Reading an antibody interface with a BrnT family toxin

The starting design is an antibody Fv, paired heavy and light variable domains, with no dependable placement on its target, a BrnT family toxin from Fuerstiella. All structures and binding effects here are predictions, and none is an experimental finding.

The target sequence, possibly one domain of the protein: MSWDSIIWDFEAGGNVDKVHEHGLTQDDVENALIDPVSHGISRSSGRDIIWGFALDGRLIAVPYDEIDEFTVKPVTAWYDED

The starting design: VH: QVQLQESGPGLVKPSETLSLTCTVSGGSISSSRYDWGWIRQPPGKGLEWIGSIDNSGSTNYNPSLKSRVTISVDTSKNQFSLKMNSMTAADTAVYYCARAKRPTSSPDYLSLELPFEYWGQGTLVTVSS VL: QSALTQPPSVSGAPGQRVAISCTGSSANIKVQLSFHWYQQLPRTAPKLLIYGSKRRASGVPDRFSGSQSGTSASLVITGLQPEDEADYFCQSLDRSLRATVFGTGTKVTVL

Here is the predicted structure of the unmutated complex.
């Protein structure tokens, strides 16, 4: 089972802008969130992070906040490869 | 092809310290792409993660063992090591070293559920008086 | 105690389908986590079989498949063969401990 809702903030400086700054789309991030291959935790903030694939098959990292059991808010995303 | 090999004593007396070394060949332990783990298996029982270390020396330990475990890395010898204090008969097990590929080279992220893709053969450690 | 529970054993005849469950506690295992699976042949080290809940490791036959529903994962072996007789372990993250955990293990017997 995956998330029922993914929160996107379209205001300037929101998470849409942040993922676009790394050359990723919302669809890339959603693909990773629905089908993650690994999970981690930030040492500095304790924030959850997943690794999954963008639509082009490249590995991406997606830190996120869990709003509730079925709702996730991505913080940003980036390609996390060699 | 990467290979991992455990070495150390097969017999340890109660209350003494276990010291094991994992030698890595065919790859570099100094790479930021990998975590290095110790996992044990009591005879006839399941797997228990002991702890992991990255190339910078940052560690994460199983909380049930943390008070008596130290994992360290020696990049010059391409090795990482396990010390476990105060051994008891309950610590008798096959000890494995293993490598997991980090999805990120950044040390800021603690990767806790990474798949361990390469394992050593394991070494039996018996704790007996 | 392990947060990931597996049946102690399952069995099947050659050619049959067997399934192995890996059940987590909702307190410690979250629906968003991935599961990994290992095969351990007798007297050998574990070998990575499935990662990211459903992805086969290199060289693993497609008769092995994995899936996840909520805090539970399943490993399915179709076309069961004698060489599949082994112990199987799942792995995931226990969020309360911030530690990796292995399931209790399942012995597959080929009849």
């Amino acid at each position: 089972m995956s998330w029922d809702s993914i929160i996107w903030d379209f205001e300037a400086g929101g998470n849409v802008d942040k993922v676009h700054e790394h050359g990723l789309t919302q669809d890339d991030v959603e693909n990773a969130l629905i089908d993650p291959v690994s999970h981690g935790i930030s040492r500095s903030s304790g924030r959850d992070i997943i690794w999954g694939f963008a639509l082009d098959g490249r590995l991406i990292a997606v830190p996120y906040d869990e709003i509730d059991e079925f709702t996730v808010k991505p913080v940003t995303a980036w390609y996390d490869e060699d | 092809q990467v290979q991992l090999q455990e070495s150390g004593p097969g017999l340890v007396k109660p209350s003494e310290t276990l010291s094991l070394t994992c030698t890595v060949s065919g790859g570099s332990i100094s790479s930021s792409r990998y975590d290095w783990g110790w996992i044990r298996q009591p005879p006839g029982k399941g797997l228990e993660w002991i702890g992991s270390i990255d190339n910078s020396g940052s560690t994460n330990y199983n909380p049930s063992l943390k008070s008596r475990v130290t994992i360290s890395v020696d990049t010059s010898k391409n090795q990482f090591s396990l010390k476990m204090n105060s051994m008891t008969a309950a610590d008798t097990a096959v000890y494995y070293c293993a490598r997991a590929k980090r999805p990120t080279s950044s040390p800021d992220y603690l990767s806790l559920e990474l798949p361990f893709e390469y394992w050593g053969q394991g070494t039996l450690v018996t704790v007996s008086s | 105690q392990s947060a990931l529970t597996q049946p102690p054993s399952v069995s099947g005849a050659p050619g049959q389908r067997v399934a192995i469950s890996c059940t987590g506690s909702s307190a410690n295992i979250k629906v968003q986590l991935s599961f990994h699976w290992y095969q351990q042949l007798p007297r050998t080290a574990p070998k990575l079989l499935i990662y990211g809940s459903k992805r086969r490791a290199s060289g693993v036959p497609d008769r092995f498949s994995g899936s996840q529903s909520g805090t539970s994962a399943s490993l399915v072996i179709t076309g069961l063969q004698p060489e599949d007789e082994a112990d199987y372990f799942c792995q995931s993250l226990d969020r309360s401990l911030r530690a990796t955990v292995f399931g209790t293990g399942t012995k597959v017997t080929v009849l």

Numbering runs sequentially along each chain rather than by an antibody scheme. Each step changes the incumbent, the best design so far, and is compared with it.

Would heavy T104Q + D108A + S111D with light K54N make a stronger or a weaker candidate? Weaker, the prediction says. The heavy changes move a negative charge along the CDR-H3 loop and lengthen a polar side chain, while the light change removes a positive charge from CDR-L2. Neither design has a reliable placement, so contacts cannot explain the result. The start remains the incumbent.

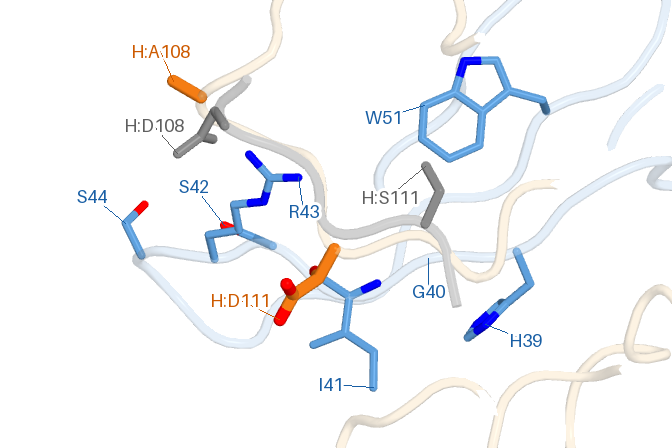
Heavy D108A + S111D beside target His39 to Ser44 and Trp51, with old side chains gray, new ones orange and target residues blue. Each close-up shows one of several predicted models, with close polar atoms joined by dashes; the discussion ignores those that don't recur across predictions.

Suppose heavy Y109F were present: would this be a poorer binder? No, it is predicted to be about as good as before. Without its hydroxyl, this CDR-H3 ring rests against target Ser42, Ile49 and Trp78. That largely nonpolar patch is a natural home for phenylalanine, but the change alone brings no clear gain and is not kept.

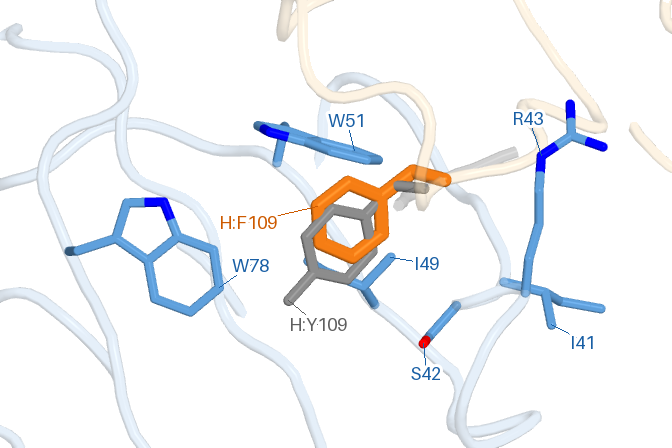
Heavy Y109F near target Ser42, Ile49, Trp51 and Trp78.

Would you agree that heavy Y109F + L110E + S111I + L114I makes a better binder than the incumbent? Agreed, its predicted binding is far better. In CDR-H3, Phe109 lies against target Ser42, Ile49, Trp51 and Trp78, and heavy Ile111 also meets Trp51. Heavy Glu110 forms a backbone-to-backbone hydrogen bond with target Ile41, while heavy Ile114 has no lasting contact. Nonpolar packing beside a paired strand plausibly anchors the loop, though no single change can take the credit. All four are carried forward.

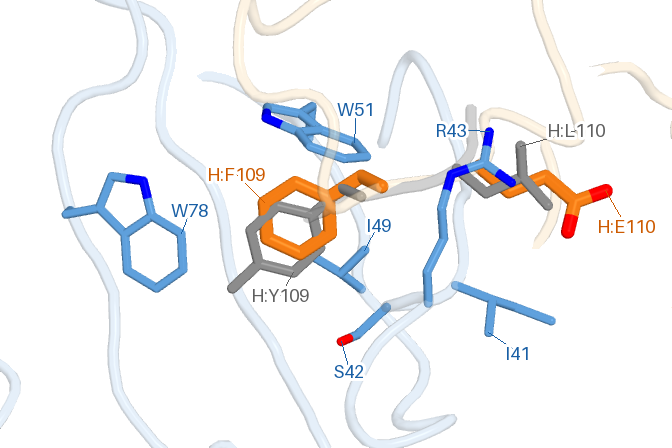
Heavy Y109F + L110E near target Ile41, Ser42, Ile49, Trp51 and Trp78.

Does heavy D54Y with light K54Y reduce the binder's hold on the target? Yes, the modelled hold is reduced. Heavy Asp54 in CDR-H2 forms a salt bridge with target Arg43, and light Lys54 forms one with target Asp35. Uncharged tyrosines sustain neither: the heavy one loses steady contact, and the light one merely rests against Asp35. The lost charge pairing probably outweighs a new hydrogen bond from the heavy Pro103 backbone to target Trp51.

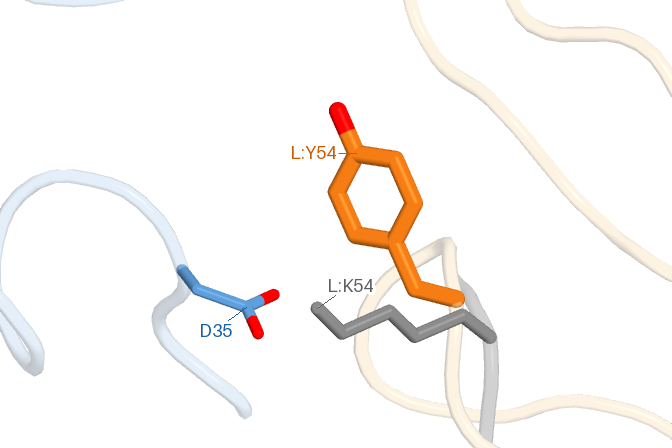
Light K54Y beside target Asp35.

Would heavy T104K be a step backward? Yes, predicted binding worsens greatly. Thr104 in CDR-H3 sits against target Trp51 and hydrogen-bonds to target Asp80. Lysine touches Asp80 without forming a salt bridge and leaves Trp51, and new hydrogen bonds from heavy Ser105 to Asp80 do not compensate. The site seems to suit a compact side chain, even with an acid nearby.

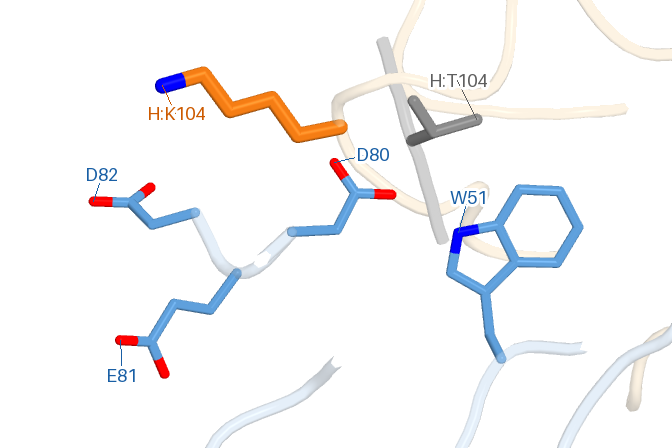
Heavy T104K near target Trp51, Asp80, Glu81 and Asp82.

Is heavy P103G + D108I + F109M with light K30R enhancing, neutral or detrimental for predicted affinity? Strongly detrimental. In the incumbent, heavy Pro103 touches target Ser38 and Trp51, heavy Asp108 pairs backbones with target Arg43, and heavy Phe109 occupies its nonpolar patch. Light Lys30 in CDR-L1 forms a salt bridge with target Glu66. The variant cannot be placed reliably. A floppier loop and a missing ring are plausible causes, but their effects cannot be separated.

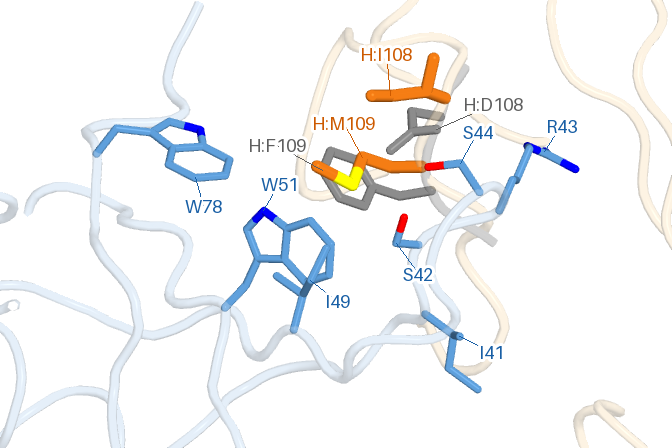
Heavy F109M + D108I near target Ser42, Arg43, Ile49, Trp51 and Trp78.

Would heavy P103N + D108W + F109P + E110S give a stronger or a weaker candidate? Far weaker, by prediction. Again no dependable placement emerges. The replaced residues supply packing around target Trp51 and backbone bonds to target Ile41 and Arg43. Proline at heavy 109 removes the aromatic ring and constrains the backbone between those bonds, which may disrupt the pairing, although the other changes could contribute.

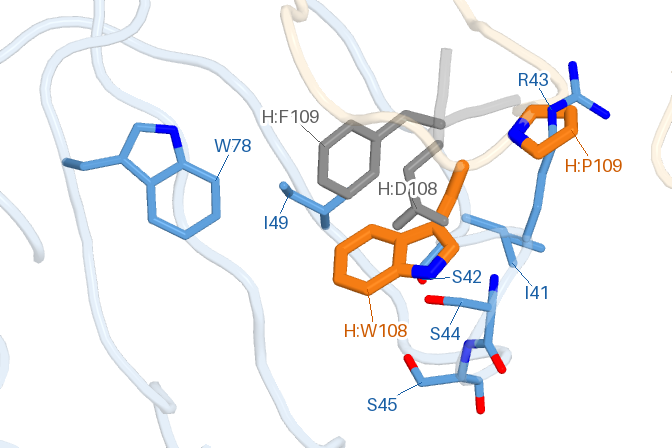
Heavy F109P + D108W laid onto the earlier design's pose, near target Ile41 to Ser45, Ile49 and Trp78.

Suppose heavy S56I + E113Y + P115Y and light R55Y were present: would binding be poorer? No, it is predicted to be better. In CDR-H2, Ile56 reaches target Arg43, where serine has no steady partner. Heavy Tyr113 keeps the glutamate's backbone bonds to target Ser38 and His39 and adds packing across Val37 to His39, a plausible source of the gain. Heavy Tyr115 only grazes Val37, and light Tyr55 in CDR-L2 covers target Val37 and Phe53 as arginine does. All four join the incumbent.

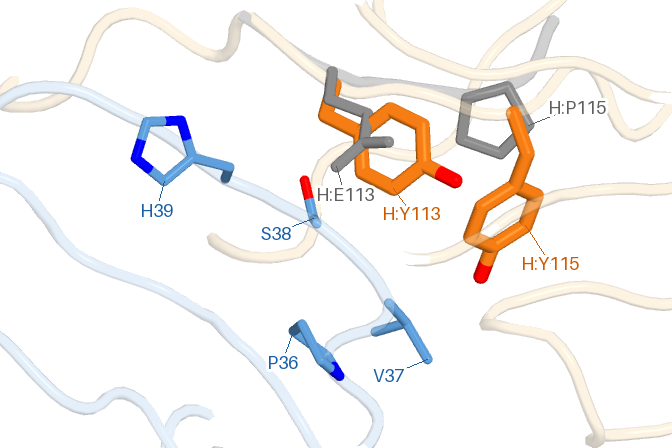
Heavy E113Y + P115Y beside target Pro36, Val37, Ser38 and His39.

Light S34G makes a better binder: agree or disagree? Disagree; the two are predicted to be about equal. Ser34 in CDR-L1 hydrogen-bonds to the backbone of target Pro36, whereas glycine here makes no persistent contact. The serine's bond therefore seems dispensable, but the incumbent stays as it is.

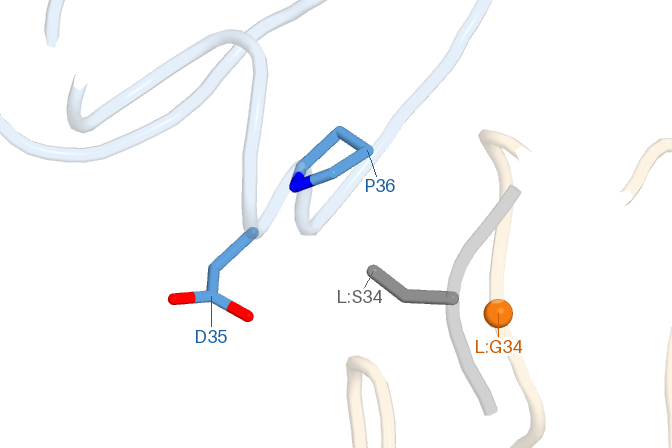
Light S34G beside target Asp35 and Pro36.

Does heavy T104S + S105N + L112F + Y113A loosen the hold on the target? Yes, the computed hold is much reduced. Heavy Ser104 retains threonine's contacts, and heavy Phe112 keeps leucine's backbone bond to target His39 and packing against Ile41 while adding Gly40. However, heavy Asn105 loses serine's hydrogen bond to target Asp82, and heavy Ala113 scarcely reaches the strand that tyrosine covers. These losses are likely culprits, and new bonds from heavy Asp108 to target Ser42 and Ser44 do not rescue the variant.

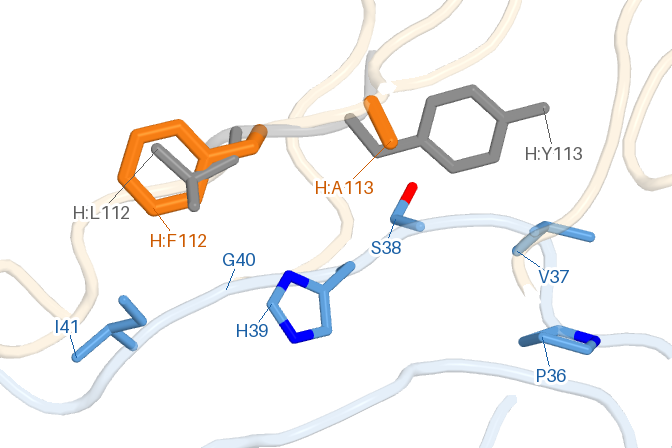
Heavy Y113A + L112F along target Pro36 to Ile41.

Would heavy F109G with light R95L set this binder back? Yes, predicted binding falls sharply. Glycine removes the ring lying against target Ser42, Ile49 and Trp51. Leucine replaces a CDR-L3 arginine that touches target His39 and forms a salt bridge with target Asp48. The variant has no trustworthy placement, and either loss could be responsible.

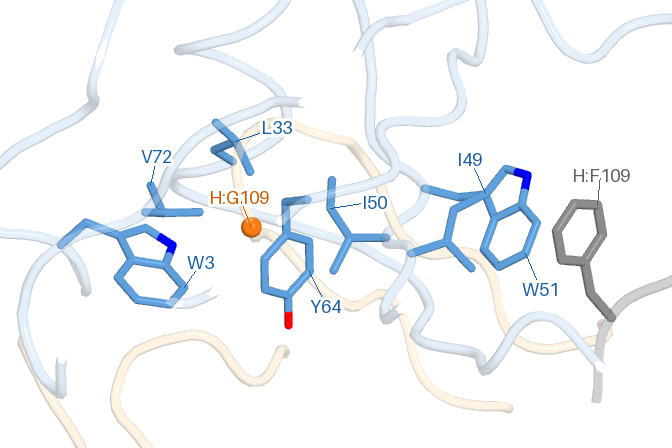
Heavy F109G laid onto the earlier design's pose, with target Trp3, Ile49, Trp51 and Tyr64 among the residues drawn.

How would you classify heavy E110L + I111F + Y113D with light Y55R: enhancing, neutral or detrimental? Severely detrimental to predicted affinity. Heavy Leu110 preserves the backbone bond to target Ile41, but heavy Phe111 gives up isoleucine's contact with target Trp51. Heavy Asp113 loses contact with target Val37 and the bond to Ser38. Light Arg55 keeps its packing and gains a salt bridge with target Asp35, while light Lys30 loses its own with target Glu66. Poorer CDR-H3 packing is a reasonable, unproven explanation.

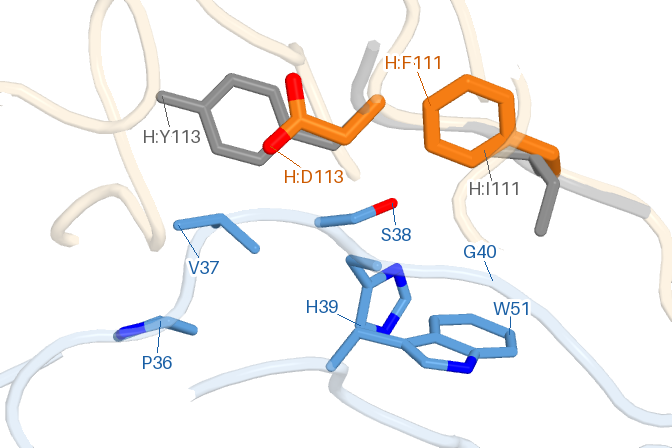
Heavy Y113D + I111F near target Pro36 to Gly40 and Trp51.

Is heavy R33S + S106D + I111Y + E117D a stronger or a weaker candidate? Much weaker, the prediction suggests. Heavy Tyr111 still meets target Trp51, and heavy positions 106 and 117 have no steady contact before or after. In CDR-H1, Ser33 loses arginine's faint touch on target Asp80 and Asp82. Elsewhere, heavy Ile56 leaves target Arg43 and light Tyr55 leaves target Val37. These contacts hardly explain so large a drop, though a more negative binder may suit the acidic patch poorly.

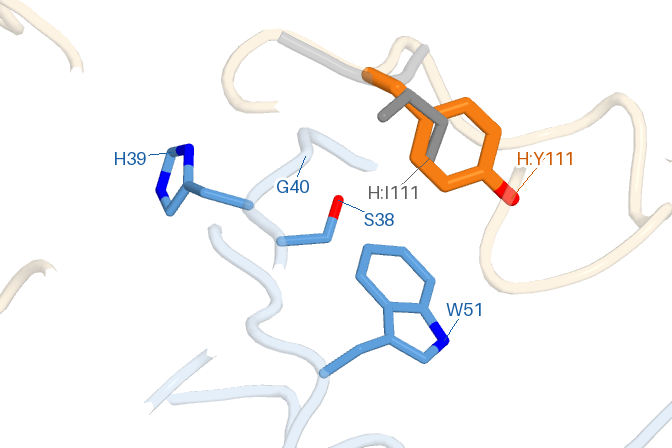
Heavy I111Y near target Ser38, His39, Gly40 and Trp51.

Suppose light S34G + F35R were present: would the binder be poorer? No, it is modelled as a better one. Light Gly34 now bonds backbone to backbone with target Pro36, replacing the serine's bond, while light position 35 has no steady contact as either residue. Nearby, light Ser26 gains a hydrogen bond to target Glu69, light Leu33 meets Pro36, and light His36 bonds to the target Val37 backbone. Since S34G alone is neutral, Arg35 probably helps resettle CDR-L1, by itself or together with glycine. Both changes are kept.

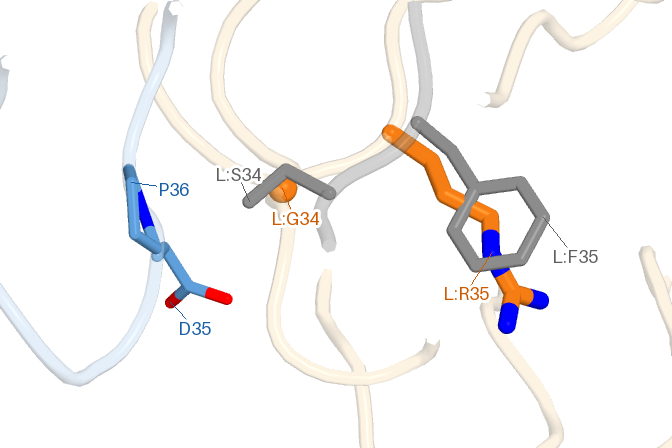
Light S34G + F35R beside target Asp35 and Pro36.

Does heavy E110L + Y115P with light Q32R + G34A weaken the binder's grip? Yes, the predicted grip is weaker. Heavy Leu110 adds contact with target Arg43, and heavy Pro115 only brushes target Val37, where tyrosine now packs. Light Arg32 trades glutamine's contact with target Trp3 and bond to the Glu69 backbone for packing against Glu69 and Phe70. Light Ala34 touches target Asp35 and Pro36 but lacks glycine's backbone bond. Light Ser26 and Val31 also lose hydrogen bonds, suggesting that extra packing cannot replace the CDR-L1 network.

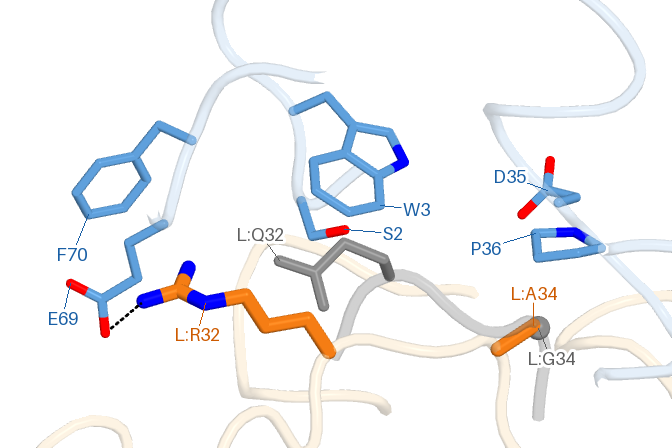
Light Q32R + G34A near target Ser2, Trp3, Asp35, Pro36, Glu69 and Phe70.

Would heavy Y115P alone be a step backward? No, it is a predicted step forward, and it is kept. Restoring proline gives up most of tyrosine's contact with target Val37. Heavy Tyr113 also loses its Val37 contact and its bond to target Ser38, and heavy Pro103 leaves Ser38, while light Gln68 gains contact with target Asp35. The contacts do not explain the improvement, though proline may steady CDR-H3. The result also suggests that the previous step's loss comes from its other changes.

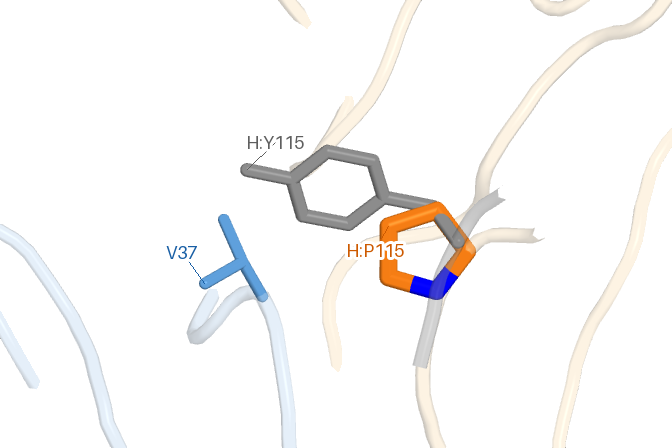
Heavy Y115P beside target Val37.

This design is the best overall, with a confidently modelled interface and far better predicted binding than the start. It carries heavy S56I + Y109F + L110E + S111I + E113Y + L114I and light S34G + F35R + R55Y.

Its sequence: VH: QVQLQESGPGLVKPSETLSLTCTVSGGSISSSRYDWGWIRQPPGKGLEWIGSIDNIGSTNYNPSLKSRVTISVDTSKNQFSLKMNSMTAADTAVYYCARAKRPTSSPDFEILYIPFEYWGQGTLVTVSS VL: QSALTQPPSVSGAPGQRVAISCTGSSANIKVQLGRHWYQQLPRTAPKLLIYGSKYRASGVPDRFSGSQSGTSASLVITGLQPEDEADYFCQSLDRSLRATVFGTGTKVTVL

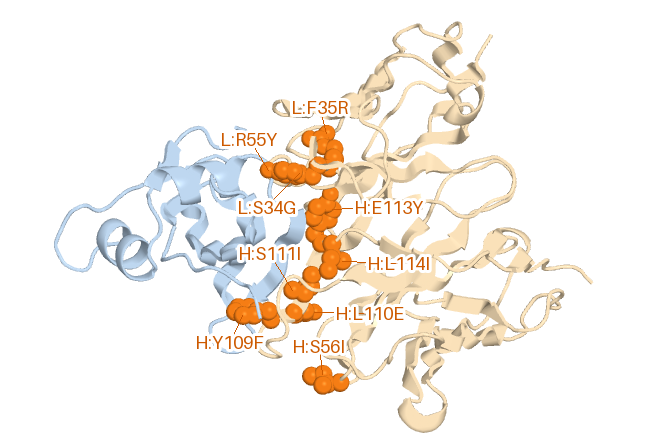
The whole final complex, with the target pale blue, the binder pale orange and side chains that differ from the start as orange spheres.

The predictions favor a CDR-H3 whose backbone pairs with target His39, Ile41 and Arg43, with side chains covering the surface alongside. That means phenylalanine at heavy 109 for the patch around target Ile49, Trp51 and Trp78, isoleucine at heavy 111 and proline at heavy 103 against Trp51, and tyrosine at heavy 113 over His39. Small hydroxyl residues at heavy 104 and 105 suit target Asp80 and Asp82, and proline is preferred to tyrosine at heavy 115.

Around that core, they favor complementary charges: heavy Asp54 for target Arg43, light Lys30 and Arg95 for target Glu66, and light Arg98 for target Asp48. They also favor a hydrogen-bonded CDR-L1 carrying Gln32, Gly34 and Arg35. They disfavor lysine at heavy 104 and, on the less certain evidence of grouped changes, removing the rings at heavy 109 or 113, putting aromatics at heavy 111, or trading salt bridges and CDR-L1 hydrogen bonds for bulk.